Scientist: A methionine on a helix, flanked by other greasy side chains, marks this site on phosphopantetheine adenylyltransferase from Listeria welshimeri serovar 6b.

The target sequence is: MGNKIAVIPGTFDPITNGHLDIIERAAKIFDVLYVAVLNNSSKKPLFTVEERMEMIKQVTAHLPNVAVESASGLTVDYAAKRGATAIVRGLRAVSDFEYEMQIASMNRTLNAEIETFFVMTNTKYSFLSSSMVKEVAQYQGDISELVPEMVNRAIQVKFNK

The starting minibinder, 84 residues long, is: HVTKEELREAILATGDFMGDFDDAFPGYDPEDFRRMSKEEQREFLLAAIKSFGPKYARLYELLEADRAVLDVAVALALSWWFHD

Predicted structure:
Amino acid sequence: MGNKIAVIPGTFDPITNGHLDIIERAAKIFDVLYVAVLNNSSKKPLFTVEERMEMIKQVTAHLPNVAVESASGLTVDYAAKRGATAIVRGLRAVSDFEYEMQIASMNRTLNAEIETFFVMTNTKYSFLSSSMVKEVAQYQGDISELVPEMVNRAIQVKFNK
Amino acid sequence: HVTKEELREAILATGDFMGDFDDAFPGYDPEDFRRMSKEEQREFLLAAIKSFGPKYARLYELLEADRAVLDVAVALALSWWFHD
Repeated sequence: MGNKIAVIPGTFDPITNGHLDIIERAAKIFDVLYVAVLNNSSKKPLFTVEERMEMIKQVTAHLPNVAVESASGLTVDYAAKRGATAIVRGLRAVSDFEYEMQIASMNRTLNAEIETFFVMTNTKYSFLSSSMVKEVAQYQGDISELVPEMVNRAIQVKFNK
Repeated sequence: HVTKEELREAILATGDFMGDFDDAFPGYDPEDFRRMSKEEQREFLLAAIKSFGPKYARLYELLEADRAVLDVAVALALSWWFHD
């Protein structure tokens, strides 16, 4: 294995098919890929950090070079601790590209050894976010095409379905 | 101009920025922040940080003094809330 290590940071509350698409494509590019679940206390997540990590581990089990960890603090500090030189982000139709570039510029300012790479999302997931999934599920909508099946079941449990 | 080192140190000194925000603005919907104009986002974030007390005083000084640094802080807040 070479030395191309990347991080995909996110809250993943929950992981969606859009996230999984990006993770699978990044796993083909990098030798090691860390999926970093942000443990940010200011957010009120639907799932605990442990629940989110477990869901990601299960849906990425087919990807031998993917490791799932929790992270807090600055994303570039976590990336540096793992020897990563890349942060990978998905660009969606609902993404503000100017804002994503400002985040990438911020991270480069904080650590110039780490670059941000963008992966264009599959068009069928271009409007997909964890927030949209939670909103649709809260109103009894069908999310079976938006998330992996085990995630769909976990959401049903959280909303007493 | 604010140095990279100064900004990094001020951010780390806050400890739990997102937790302190959630305590100060319980129930705040981050989509409201996302829908603000950039100037509104700057003003809101600067006012919020000013309200958080003395451990944020250095960060507030840096943000007030340098628009580019404030824009970085806005980007960081957006990243934290919408890091989907």

Colleague: Every structure and outcome here comes from a prediction model, so real binding may differ. The binder meets the target through helix 1, helix 5 and its C-terminal loop.

Scientist: Take G19E+D22V, in helix 1. G19 grazes target S41, and D22 rests against target S42. How does this variant stack up against the start on binding?

Colleague: Far ahead in the prediction, so it becomes the working design. Neither new residue makes a steady contact. Elsewhere, binder L7 gains target T109 and L110, and binder R8 gains target L74, while binder W81 and H83 lose some contacts. Helix 1 may sit better, but neither mutation can take the credit alone.

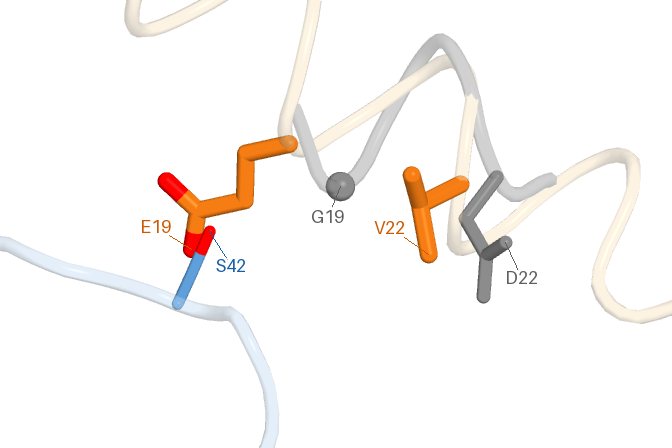
G19E+D22V near target S42, with the old binder laid onto the new pose, old side chains gray, new ones orange and target residues blue. Throughout, dashed lines are the polar contacts of just the one model drawn; only those that persist from model to model count as bonds in the text.

Scientist: In helix 1, R8 lies against target L74 and L110 and forms a salt bridge with target D77. Is R8M something I'd regret ordering?

Colleague: Probably; predicted binding gets far worse. The binder can't be placed with confidence, so its new contacts are unknown. Methionine is greasy like arginine's stem but uncharged, which suggests the salt bridge matters.

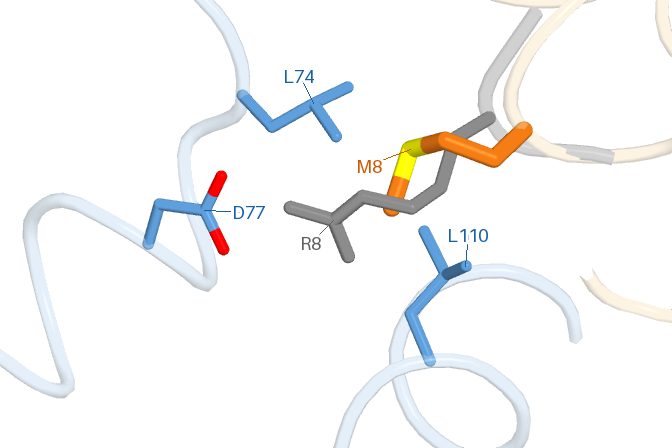
R8M with target L74, D77 and L110.

Scientist: W81, in helix 5, has no steady target contact. Could W81Y cost the binder some of its grip?

Colleague: No, the modelled grip stays about as before. Tyrosine finds no lasting partner either, so the choice between these rings seems unimportant. W81 stays.

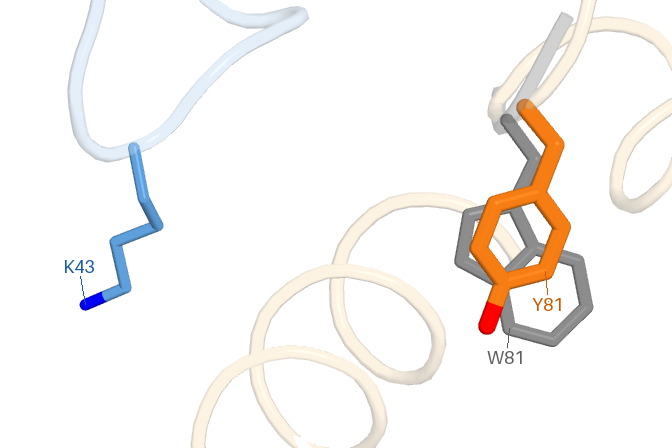
W81Y with target K43.

Scientist: K4R+I11L changes helix 1, where K4 brushes target T109 and L110, and I11 sits against target L74 and M106. Describe the binding consequence.

Colleague: Decline, as predicted, so neither is kept. R4 brushes the same residues, but L11 only skims target L74, M106 and L110. Target M106 also loses binder L76 while gaining binder L7. Leucine's different branching may fit poorly, though the mutations aren't separated.

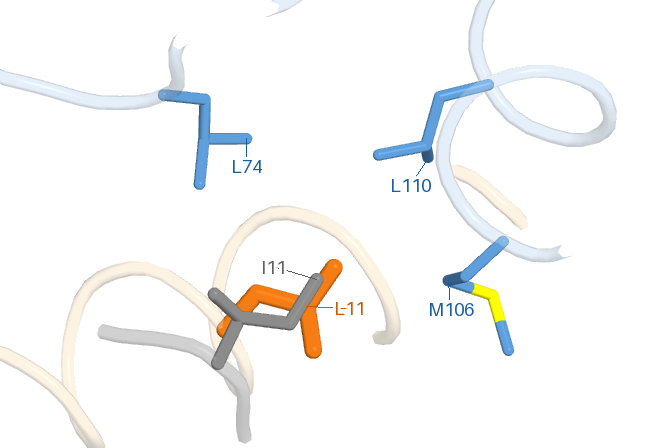
I11L with target L74, M106 and L110.

Scientist: I11V shortens that same isoleucine lying on target L74 and M106. Does this variant bind less well than the working design?

Colleague: No, it is predicted to bind better, and V11 is carried forward. Valine touches the same residues, so the contacts don't explain the gain. It does preserve isoleucine's branch beside the backbone, which may suit this hydrophobic patch.

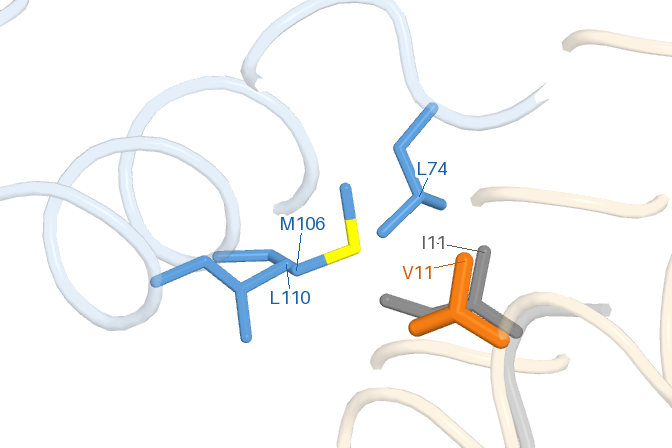
I11V with target L74, M106 and L110.

Scientist: V22, in helix 1, has no steady partner on the target. How does V22E compare with the working design?

Colleague: Roughly level in computed binding, so V22 remains. Glutamate hydrogen-bonds to target S42 and the backbone of K43, and binder W80 and H83 add backbone bonds, while binder L76 leaves target I103. The new polar bonds may merely repay the cost of shedding water.

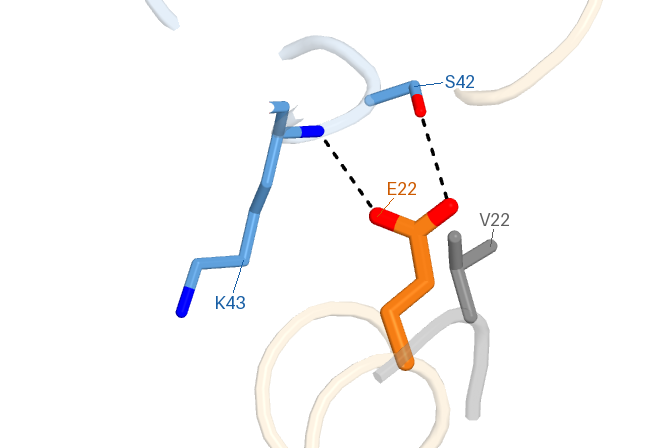
V22E with target S42 and K43.

Scientist: Consider R8E+F82V. R8 touches target L74 and pairs with D77, while F82, in helix 5, grazes target R92 and Y99. Would I regret ordering it?

Colleague: Probably; expected binding is far worse. E8 lies against target L74 and L110 without the salt bridge, V82 has no steady contact, and binder H83 lets go of target R89. The charge reversal is a plausible cause, but this pair can't establish that.

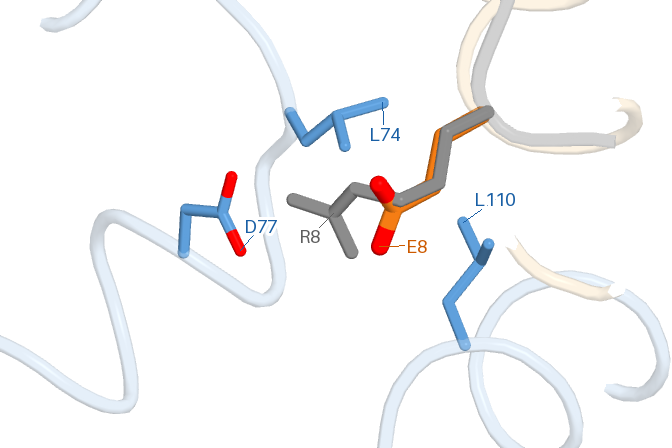
R8E with target L74, D77 and L110.

Scientist: L7, in helix 1, leans on target T109 and L110. Could L7A loosen the binder's grip?

Colleague: Yes, the predicted grip loosens greatly. Alanine touches target M106 instead, and despite some gains elsewhere, binder D84 loses hydrogen bonds to target F12, H19 and S130. Leucine's reach probably helps seat the whole binder, tail included.

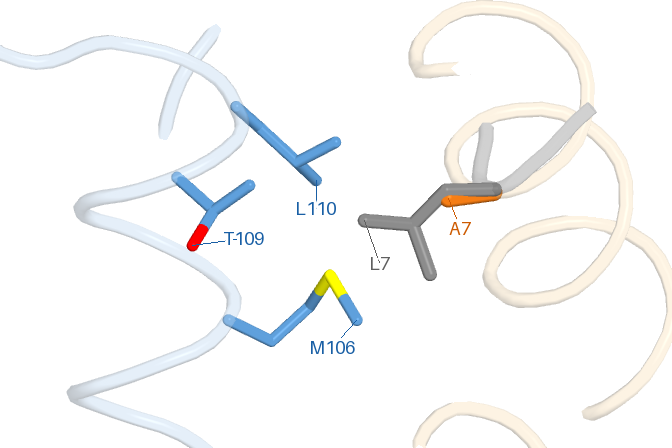
L7A with target M106, T109 and L110.

Scientist: A75, in helix 5, nestles against target Y99 and Q102. What does A75L do to binding?

Colleague: Decline, and the predicted drop is large. Leucine keeps those neighbours and adds target I103, but binder V11, L76 and L78 lose target M106, I103 and Y99, respectively. The extra bulk likely props apart surfaces that alanine lets close.

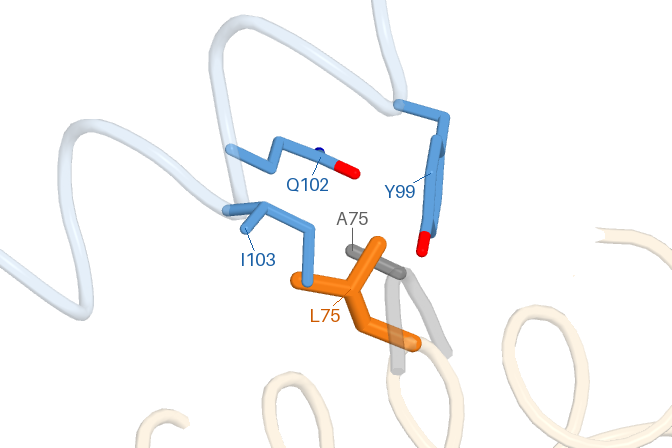
A75L with target Y99, Q102 and I103.

Scientist: D23, in helix 1, forms a salt bridge with target K43. Does D23N bind less well than the working design?

Colleague: No, about as well in the model, and D23 stays. Neutral asparagine loses the bridge and finds nothing steady in its place. This charge pair appears dispensable, perhaps because water competes for it.

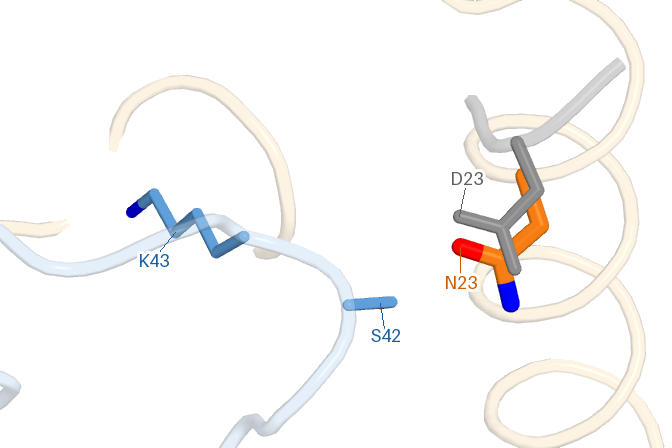
D23N with target S42 and K43.

Scientist: In L12R+F82R, the helix 1 leucine starts against target L74, and the phenylalanine lightly touches target R92 and Y99. How does the variant stack up?

Colleague: Far behind the working design on predicted binding. R12 hardly reaches target L74. R82 meets target Y99 and pairs with D96, but lies near the positive R92, and binder D84 loses hydrogen bonds to target H19 and S130. Poorer packing, repulsion or both could be responsible.

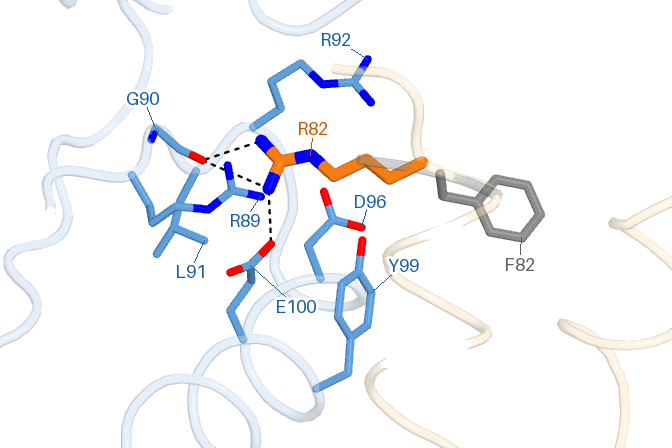
F82R with target residues including R92, D96 and Y99.

Scientist: What about R8E alone, replacing the arginine that touches target L74 and pairs with D77? Is that an order I'd regret?

Colleague: Probably; modelled binding falls sharply. Glutamate still touches target L74 but puts a negative charge beside D77, so this mutation is damaging without F82V. Together with R8M, it suggests that position 8 needs its positive charge.

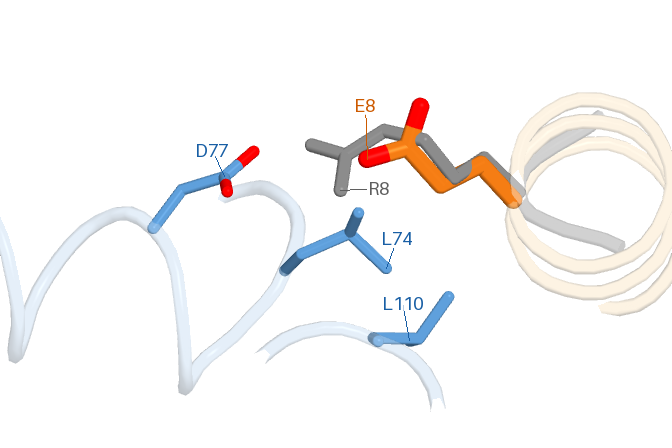
R8E with target L74, D77 and L110.

Scientist: H83, in the terminal loop, rests on target R89 and hydrogen-bonds to it. Could H83S cost some grip?

Colleague: No, the predicted grip tightens, and S83 joins the working design. The contact with target R89 goes, and serine's backbone hydrogen-bonds to target K43. A smaller side chain may let the loop settle more comfortably.

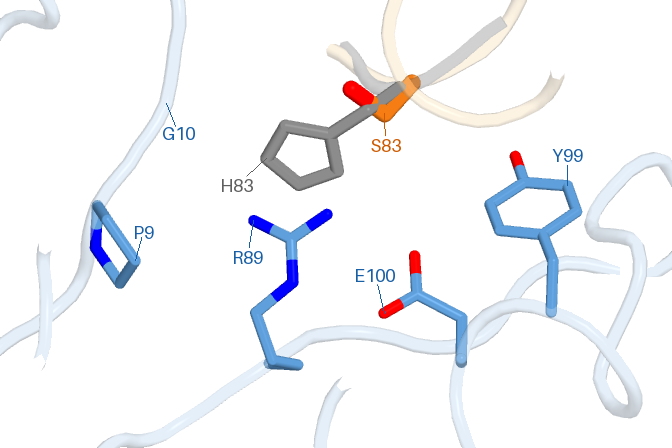
H83S with target P9, G10, R89, Y99 and E100.

Scientist: V11 sits against target L74 and M106, and V11I restores the original residue. A verdict on the effect on binding?

Colleague: None, or nearly none, by prediction, so V11 stays. Isoleucine touches the same residues. Valine's earlier advantage doesn't show with S83 present, so it may depend on context; the contacts offer no explanation.

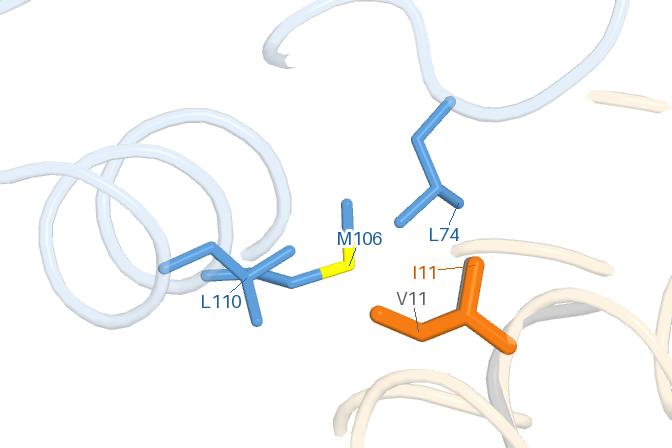
V11I with target L74, M106 and L110.

Scientist: Now E19G+A57G. E19 lies against target S42 in the working design, while A57, in helix 4, has no steady target contact. Does this variant bind less well?

Colleague: No, computed binding is about the same, and neither mutation is adopted. G19 only brushes target S42, and G57 has no lasting partner. Glutamate's side chain seems to add little here, although the second mutation clouds that inference.

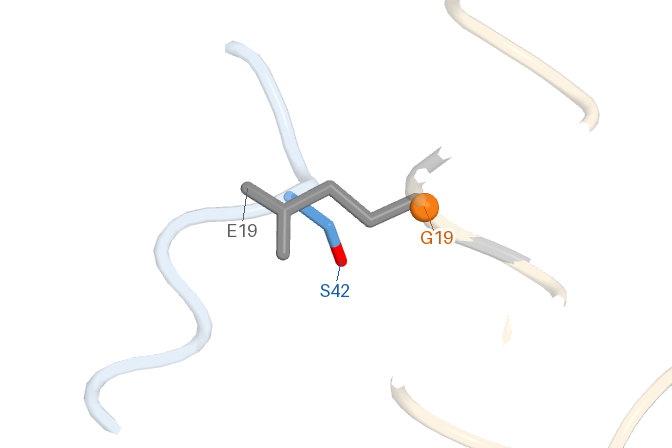
E19G with target S42.

Scientist: V72, in helix 5, contacts target Q102 and M106. Where does V72I stand against the working design?

Colleague: Roughly level on expected binding, so V72 stays. Isoleucine keeps target M106 and loses Q102. Either branched hydrophobic residue seems able to cover the methionine.

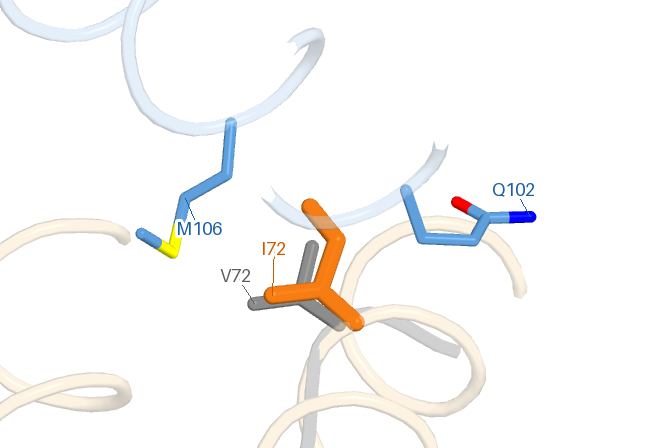
V72I with target Q102 and M106.

Scientist: E19P replaces the helix 1 glutamate resting on target S42. Would I regret ordering that?

Colleague: Probably; predicted binding gets much worse. Proline has no steady target contact, and binder S79 loses target Y99. Since glycine appears tolerated here, the likelier problem is helix distortion: proline restricts the backbone and lacks the amide hydrogen that helical bonding uses.

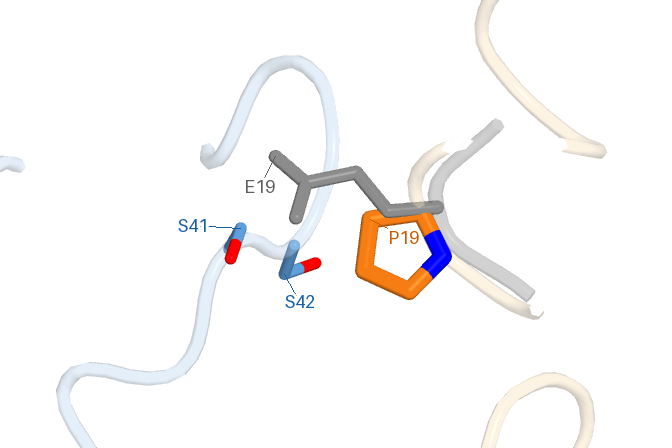
E19P with target S41 and S42.

Scientist: Which design comes out best overall?

Colleague: The one carrying I11V+G19E+D22V+H83S. It is predicted to bind far better than the start, and its interface is modelled with confidence.

Its sequence is: HVTKEELREAVLATGDFMEDFVDAFPGYDPEDFRRMSKEEQREFLLAAIKSFGPKYARLYELLEADRAVLDVAVALALSWWFSD

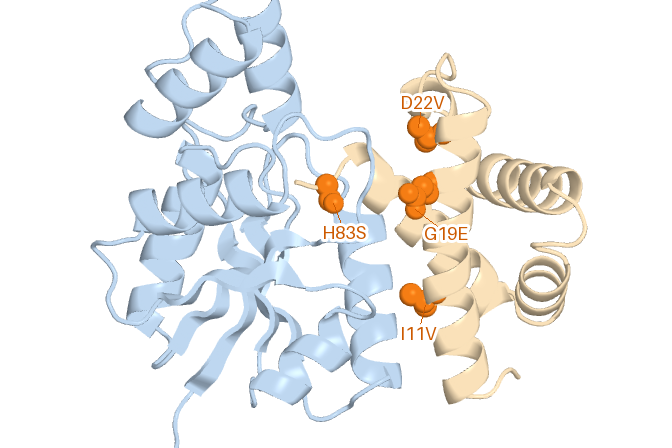
The whole final complex, with the target pale blue, the binder pale orange and side chains that differ from the start as orange spheres.

Scientist: So what does this target want from a binder?

Colleague: The predictions favor hydrophobic cover over target L74, M106, T109 and L110, with a positive charge beside target D77. On binder helix 1, that means a full-sized leucine at 7, arginine at 8, and valine or isoleucine at 11, with L12 alongside. On helix 5, they favor a small residue at 75 against target Y99 and Q102, and accept valine or isoleucine at 72.

Binder L76, L78 and S79 complete that face, and binder W80 meets target S42 and K43. Binder D84 pairs with target R92 and bonds to the target's backbone at T11, F12 and S130. None of these binder residues is mutated, so their roles rest on contacts alone. Next to D84, serine is favored over histidine at 83.

Polar contacts from binder positions 22 and 23 to target S42 and K43 appear optional. The predictions argue against removing or reversing the charge at 8, shrinking 7 to alanine, enlarging 75 to leucine, putting arginines at 12 and 82 together, and placing proline in the helix at 19.